Fitting a helical minibinder to an HU family DNA-binding protein

How can a binder cover a strip of hydrophobic side chains when charged groups crowd its edges? Burying nonpolar surface is favorable, but stripping water from a charge is costly unless a partner takes the water's place. This is the problem posed by our target, an HU family DNA-binding protein from an unclassified Rhodanobacter. Every structure and binding effect described here comes from computation, and none from measurement.

Target sequence: MDKQELIKAVQKVTGYNHEDVRRIASCVFDVVAEALAAGDAVTIRNFGQFTVREVSGRTTKDIGTGRLRWNTDSIVPVFRPSKPFKLLVREGWGTVKGRAGA

Starting binder, 92 residues: DIAEIVITLAKTLFKVFIKRKKRLKKQIKKVKKELGGDKKEAKKEVKKIEKQLRRPRRMYRKNMKSLLAVLKRRGGKSSKESPELIAMLRAA

This is the structural model for those sequences.
């Protein structure tokens, strides 16, 4: 399932105009990305938290020239699922395993 | 209500973009302080940092225009809120 398919699923569930759903949903993903890029976390109750791990930027000396270089921080986005979300997924997989055996 | 959701998203998008811009300005000050003795290298590094704002600004403007389109399509009350979004777009 890609982003376009996800947006269609939301459109079917909500019954709103498909262009409006597409624009709002796409904006939600962009807002999350920009919030993390700005140093904020995004917490979604009963779902999980989007955060970043970061290493502070530093200046290093260029071996070839002896000049200082600014190293960009190492930033990695992470998602930490909530307990209710983990349980929901595990319960669904219990059903899938039972059906796959059948 | 969709109009209320759109306004909330627009305000959030604006706050996030402004925060990103302030963070990059702080990085520029830090580079100038640390590389002030090598002005040519400092200018080069500052330009790299300034380029990092291009994509966030483009994405911000795209999303604000997209949210404006939602409000215009709904008409009525939604069209009265468009000047606020236009002001936010112009401020970026």

The binder approaches with two helices. From helix 1, Val6, Leu9 and Leu13 cover target Ile24, Cys27, Val28 and Val31, while Lys19 and Arg20 form salt bridges with target Asp40 and Glu34. From helix 2, Leu67 meets target Cys27 and Asn63 hydrogen-bonds to target Asp30. All replacements are in the binder, and each mutant is compared with its parent, the best design up to that point.

Here p.Ile2Asn and p.Leu13Ile are examined together. Predicted binding is diminished by them, and the parent stays. In helix 1 of the parent, Ile2 rests on target Tyr16 and Leu13 on target Val31. The mutant has no reliably modelled placement, so we can only infer that a polar amide, a branch closer to the backbone, or both suit these nonpolar partners poorly.

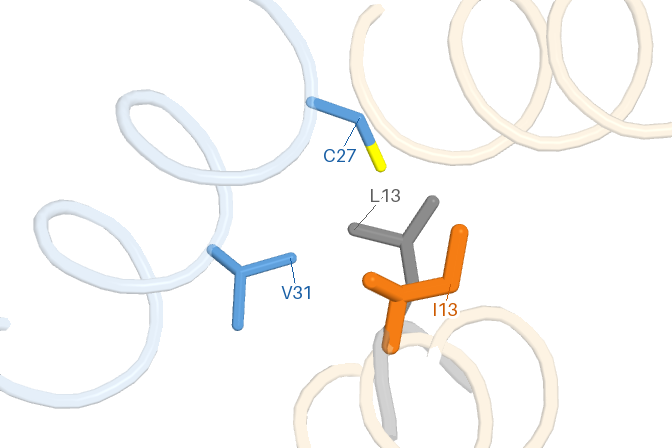
The p.Leu13Ile replacement beside target Cys27 and Val31, with the old side chain gray, the new one orange and target residues blue. Each close-up shows one of several predicted models, with close polar atoms joined by dashes; the description keeps to bonds found in a majority of the models.

Carrying p.Lys30Asn and p.Met59Tyr, the binder is predicted to bind like the parent, which is kept. Binder position 30, in helix 1, has no lasting contact either way. In helix 2, Met59 lies against target Asp30 and Glu34, whereas tyrosine only grazes the latter. The methionine's packing therefore seems dispensable.

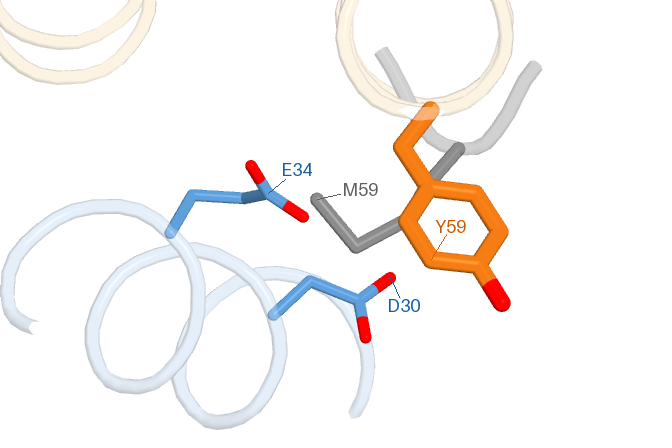
The p.Met59Tyr replacement with target Asp30 and Glu34.

Once p.Glu45Ala is introduced, the binder is expected to be neither tighter nor weaker, and the parent remains. Neither side chain at this helix 2 position engages the target consistently, so removing the charge breaks no interface pairing. Elsewhere, binder Leu13 reaches target Cys27 and binder Arg23 hydrogen-bonds to the backbone of target Ala38, without evident benefit.

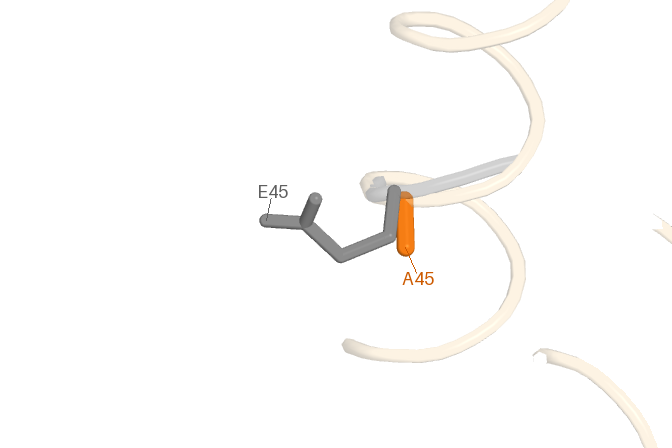
The p.Glu45Ala replacement, with the old binder laid onto the new pose and no target residue near enough to draw.

Swap in p.Ser66Asn and p.Arg73Trp, both in helix 2, and the modelled binder ends up binding just like the parent, so neither is adopted. Asparagine preserves the serine's contact with target Arg23. Tryptophan gives up the arginine's hydrogen bond to target Asn17 and salt bridge to target Asp20. Perhaps these peripheral links contribute little, or new contacts between binder Arg23 and target Ala38 compensate.

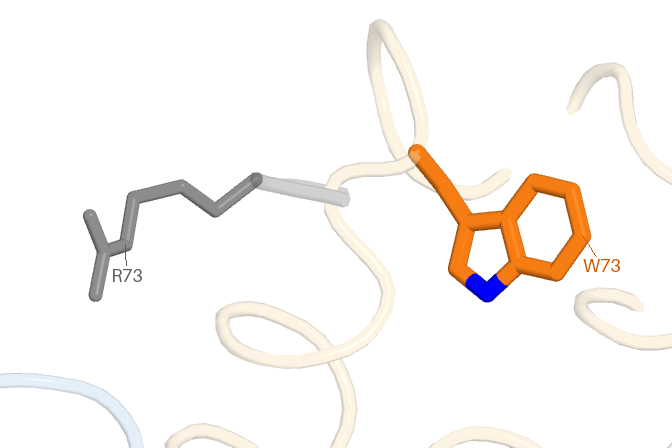
The p.Arg73Trp replacement, with the old binder laid onto the new pose and no target residue within drawing range.

Now consider p.Leu9His with p.Ser66Thr. Predicted binding is greatly diminished, and both are discarded. Binder Leu9 had covered target Cys27 and Val28, and Ser66 had touched target Arg23; the mutant's position on the target is uncertain. A polar imidazole on a hydrophobic patch is a plausible cause, although the threonine cannot be excluded.

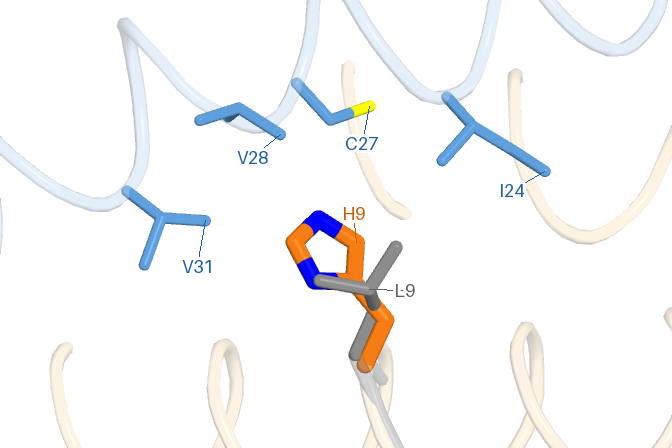
The p.Leu9His replacement among target Ile24, Cys27, Val28 and Val31.

With p.Lys30Arg and p.Ala69Lys, the binder is predicted to bind better than the parent, and this mutant becomes the new parent. Binder position 30 still lacks a stable contact. In helix 2, Ala69 scarcely reaches target Arg23, while the longer lysine lies against it, bringing two positive charges close. Added packing may outweigh that repulsion, and binder Arg23 also gains a hydrogen bond to the backbone of target Ala38. Neither replacement can be credited alone.

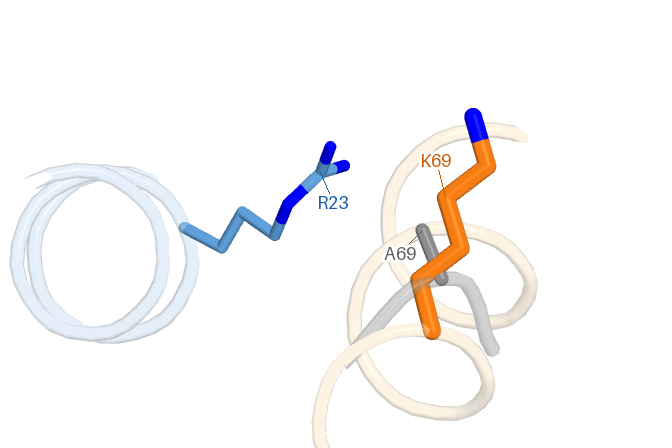
The p.Ala69Lys replacement next to target Arg23.

Once p.Asn63Thr and p.Leu67Ile are introduced, the binder becomes much weaker in the prediction, so the parent stands. Both original helix 2 residues touch target Cys27, and Asn63 also hydrogen-bonds to target Asp30. No dependable arrangement emerges for the mutant. Threonine and isoleucine both branch at the beta carbon, which favors a helix less and may spoil the fit despite the conserved polarity.

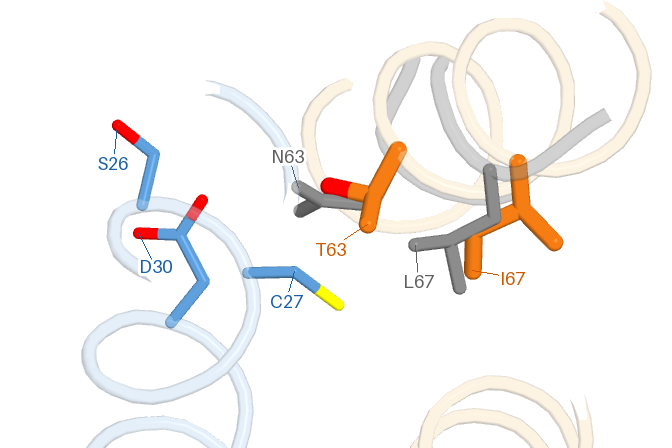
The p.Asn63Thr and p.Leu67Ile replacements near target Ser26, Cys27 and Asp30, with the mutant laid onto the earlier design's pose.

Put in p.Glu45Pro and p.Val70Ile and the computed binding ends up just like that of the parent, which we retain. Binder position 45 remains out of steady contact. Isoleucine keeps the valine's contacts with target Asp20 and Arg23 and extends to target Ile24. That residue also gains binder Ile2 but loses binder Val6, suggesting that packing is merely redistributed.

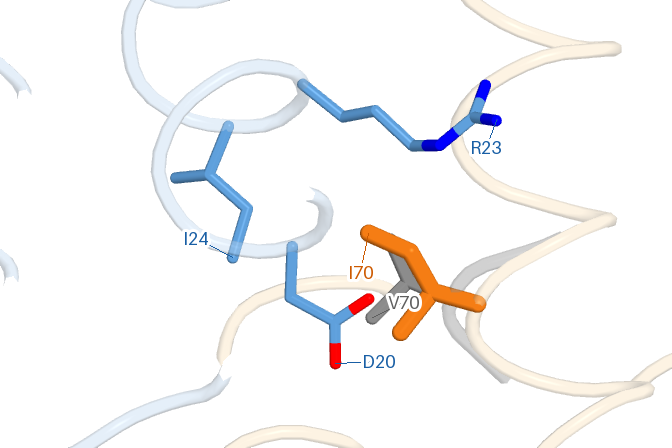
The p.Val70Ile replacement with target Asp20, Arg23 and Ile24.

Here p.Leu13Ala is examined on its own. Predicted binding is enhanced by it, and it is carried forward. Leucine lies against target Cys27 and Val31, whereas alanine just brushes Val31. Meanwhile binder Leu9 reaches target Val31 and binder Leu67 reaches target Ile24, although Ser66 loses its packing against target Arg23. The smaller side chain probably lets the neighboring leucines settle more snugly, a reminder that more hydrophobic bulk need not mean a better fit.

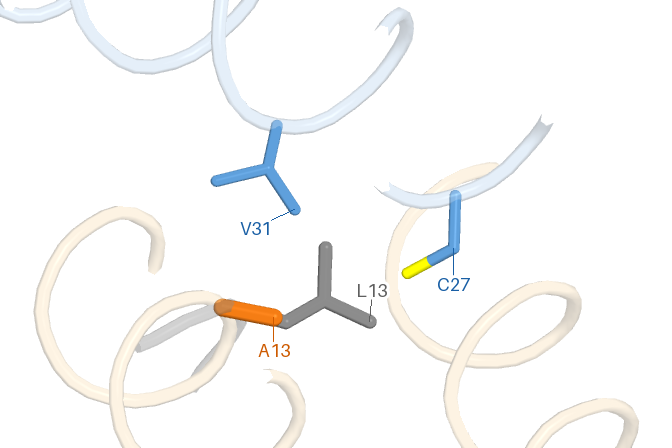
The p.Leu13Ala replacement beside target Cys27 and Val31.

Carrying p.Gln27Thr and p.Ser66Asp, the binder is expected to bind better than the parent, and it takes over that role. Binder position 27, in helix 1, makes no persistent contact before or after. At position 66, the serine's hydrogen bond to target Arg23 gives way to packing and a salt bridge, and binder Lys19 also reaches target Ala38. Charge pairing is an attractive explanation, since neutral asparagine brought no gain earlier, but the aspartate is never tested alone.

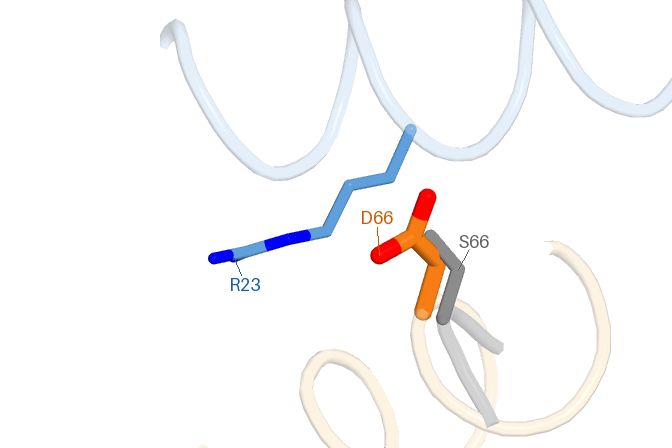
The p.Ser66Asp replacement with target Arg23.

Once p.Ile18Leu and p.Pro56Ser are introduced, the modelled binder becomes tighter, and both pass into the parent. Position 18, in helix 1, holds no contact in either form. In helix 2, Pro56 hardly meets target Glu34, but serine hydrogen-bonds to it. Contacts also appear on the target's strands: binder Thr27 and Glu45 meet target Trp70, and binder Glu34 hydrogen-bonds to target Thr59. Removing proline may relax the helix and help extend the interface, though the two replacements are not separated.

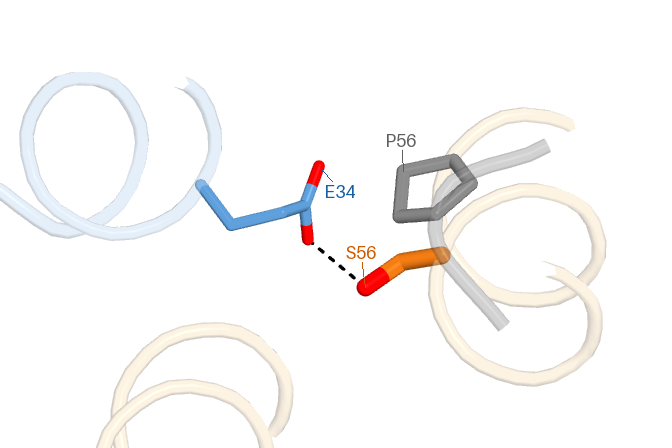
The p.Pro56Ser replacement near target Glu34, with the old binder laid onto the new pose.

Swap in p.Gly36Ala and p.Tyr60Phe and the binder is predicted to end up level with the parent, which continues unchanged. Neither the loop position 36 nor the helix 2 position 60 contacts the target steadily, before or after. Adding a methyl and removing a hydroxyl there appear harmless, and a new contact between binder Leu9 and target Ile24 brings no clear gain.

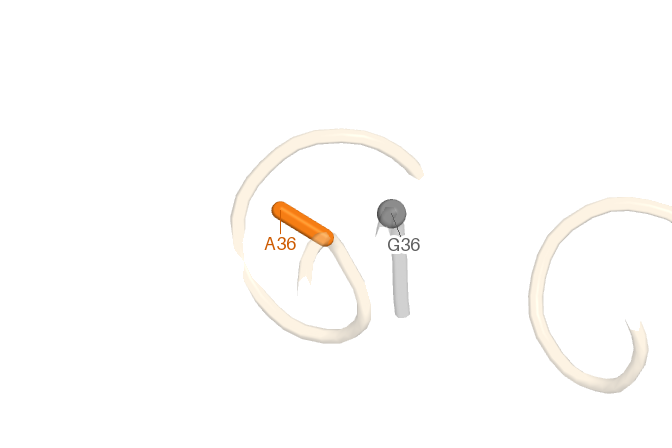
The p.Gly36Ala replacement, with no target residue close enough to be shown.

Next p.Thr27Asn and p.Asn63Leu are examined. Predicted binding is sharply diminished, and they are dropped. Binder position 27 still touches target Trp70. Leucine at 63 contacts target Cys27 and Asp30 but cannot supply the asparagine's hydrogen bond to that carboxylate. Binder Asp66 also loses its salt bridge to target Arg23, and Leu67 its contact with target Ile24. Together with the earlier threonine mutant, this suggests that position 63 needs both the reach and the donor group of asparagine.

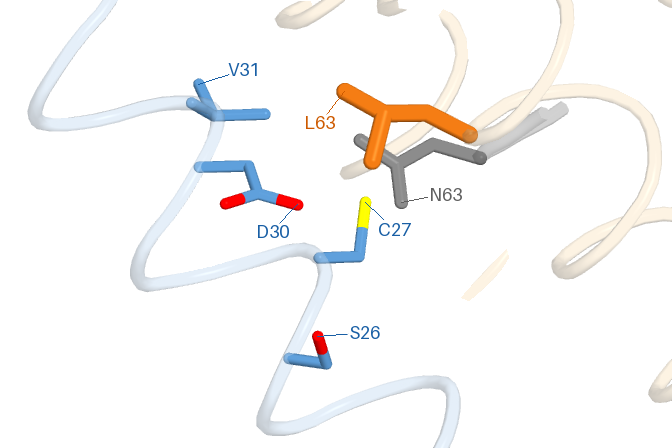
The p.Asn63Leu replacement among target Ser26, Cys27, Asp30 and Val31.

Bearing p.Ile2Leu and p.Glu45Ala, the binder is computed to bind like the parent, and neither replacement is taken up. Leucine covers target Tyr16 and Ile24 as isoleucine does, and alanine touches target Trp70 as glutamate does. Position 2 apparently accepts either hydrophobic shape, and the contact at 45 seems not to need a charge.

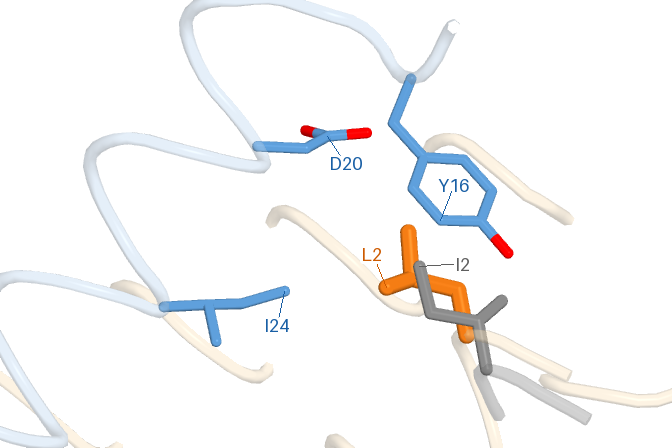
The p.Ile2Leu replacement with target Tyr16, Asp20 and Ile24.

Once p.Leu9Gln and p.Asp38Thr are introduced, the binder is expected to become weaker, so we keep the parent. Glutamine at 9 still touches target Cys27 and hydrogen-bonds to the backbone of target Ile24, but it loses target Val28. In the binder's loop, threonine forfeits the salt bridge from Asp38 to target Arg67. The new hydrogen bond apparently cannot repay the lost hydrophobic cover, the lost charge pair, or both.

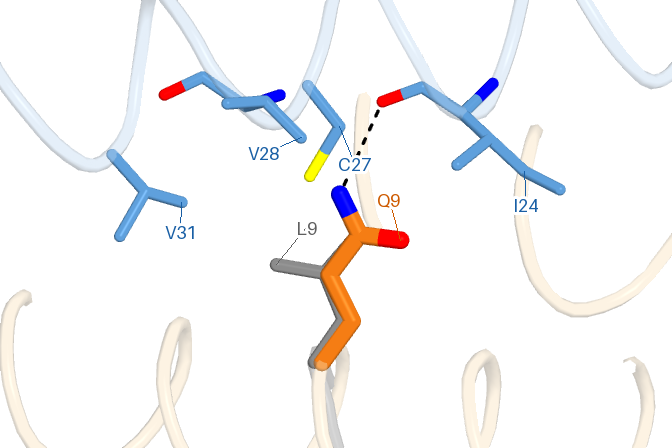
The p.Leu9Gln replacement amid target Ile24, Cys27, Val28 and Val31.

Swap in p.Leu9Lys and p.Leu67Ser and the binder ends up far weaker in the prediction; the parent is unchanged. The two leucines had jointly covered target Ile24, Cys27 and Val28, and without them the complex cannot be modelled with confidence. A charged side chain and a small polar one are probably poor covers for this nonpolar strip.

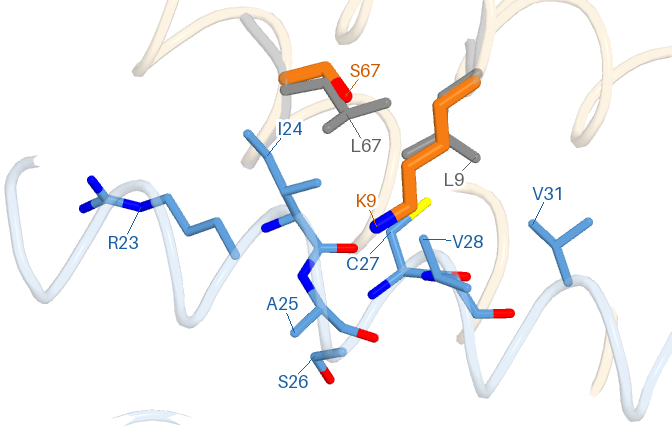
The p.Leu9Lys and p.Leu67Ser replacements around target Ile24, Cys27 and Val28, with the mutant laid onto the earlier design's pose.

Here p.Ala13Phe and p.Glu34Met are examined. Predicted binding is diminished by the pair, which is not retained. Where alanine only skims target Val31, phenylalanine spreads over target Cys27, Asp30, Val31 and Glu34. Methionine trades the binder glutamate's hydrogen bond to target Thr59 for contact with target Trp70. Binder Glu45 loses target Trp70, and Leu67 loses target Ile24, the contact it gained when position 13 shrank. Crowding at 13 fits these observations, though the missing hydrogen bond may also matter.

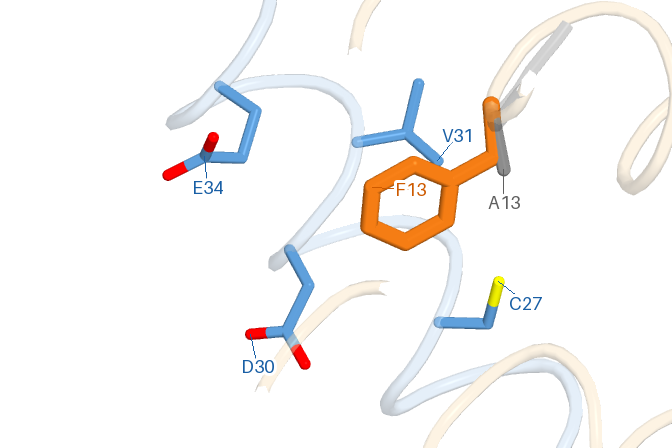
The p.Ala13Phe replacement against target Cys27, Asp30, Val31 and Glu34.

Carrying p.Asp66Phe and p.Leu67Gly, the binder is predicted to bind far worse than the parent, and both are rejected. Phenylalanine touches target Arg23 and Ile24 but forms no salt bridge, while glycine abandons the leucine's contacts with target Ile24 and Cys27. Along helix 2, Asn63 loses its hydrogen bond to target Asp30, Lys69 leaves target Arg23 and Val70 leaves target Asp20. Binder Ile2 reaches that aspartate instead. The spread of losses suggests that the helix no longer seats properly.

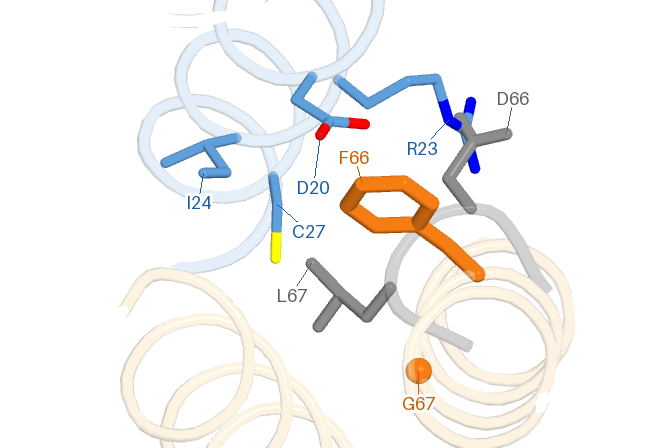
The p.Asp66Phe and p.Leu67Gly replacements with target Asp20, Arg23, Ile24 and Cys27.

The best design overall is the surviving parent, which combines p.Leu13Ala, p.Ile18Leu, p.Gln27Thr, p.Lys30Arg, p.Pro56Ser, p.Ser66Asp and p.Ala69Lys. It is predicted to bind far better than the starting binder, with a confidently modelled interface.

Final binder: DIAEIVITLAKTAFKVFLKRKKRLKKTIKRVKKELGGDKKEAKKEVKKIEKQLRRSRRMYRKNMKDLLKVLKRRGGKSSKESPELIAMLRAA

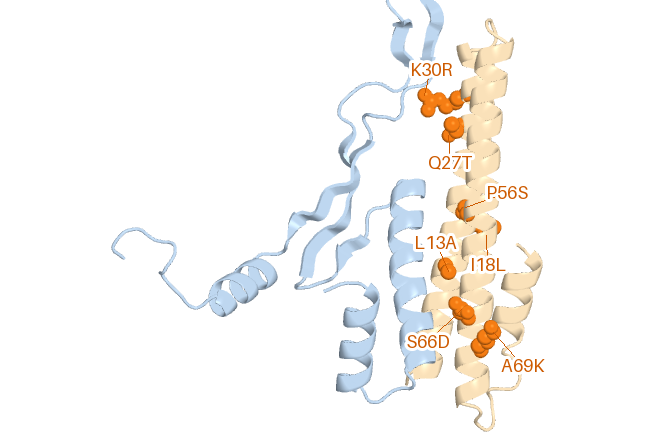
The whole final complex, with the target pale blue, the binder pale orange and the side chains that differ from the start as orange spheres.

What does this target want? The predictions favor leucines at binder positions 9 and 67 over target Ile24, Cys27 and Val28, with a small residue at 13 to leave them room. Around that core, they favor polar partners for the target's charges: Asn63 for Asp30, Asp66 for Arg23 and Ser56 for Glu34. The preferred design also reaches the target's strands, where binder Thr27, Arg30, Val31 and Glu45 gather around target Trp70, binder Glu34 meets target Thr59, and binder Asp38 pairs with target Arg67. Positions 2 and 70 tolerate similar hydrophobic residues, and 45, 59 and 73 appear permissive.

The predictions disfavor polar or charged groups at 9, bulk at 13, shrinking or reshaping Leu67, and giving up the amide at 63. Apart from the preference for alanine over leucine at 13, these preferences rest on paired replacements and remain inferences. Overall, the modelled site favors a snug hydrophobic center bordered by well-matched polar groups, and simply adding contacts is not enough.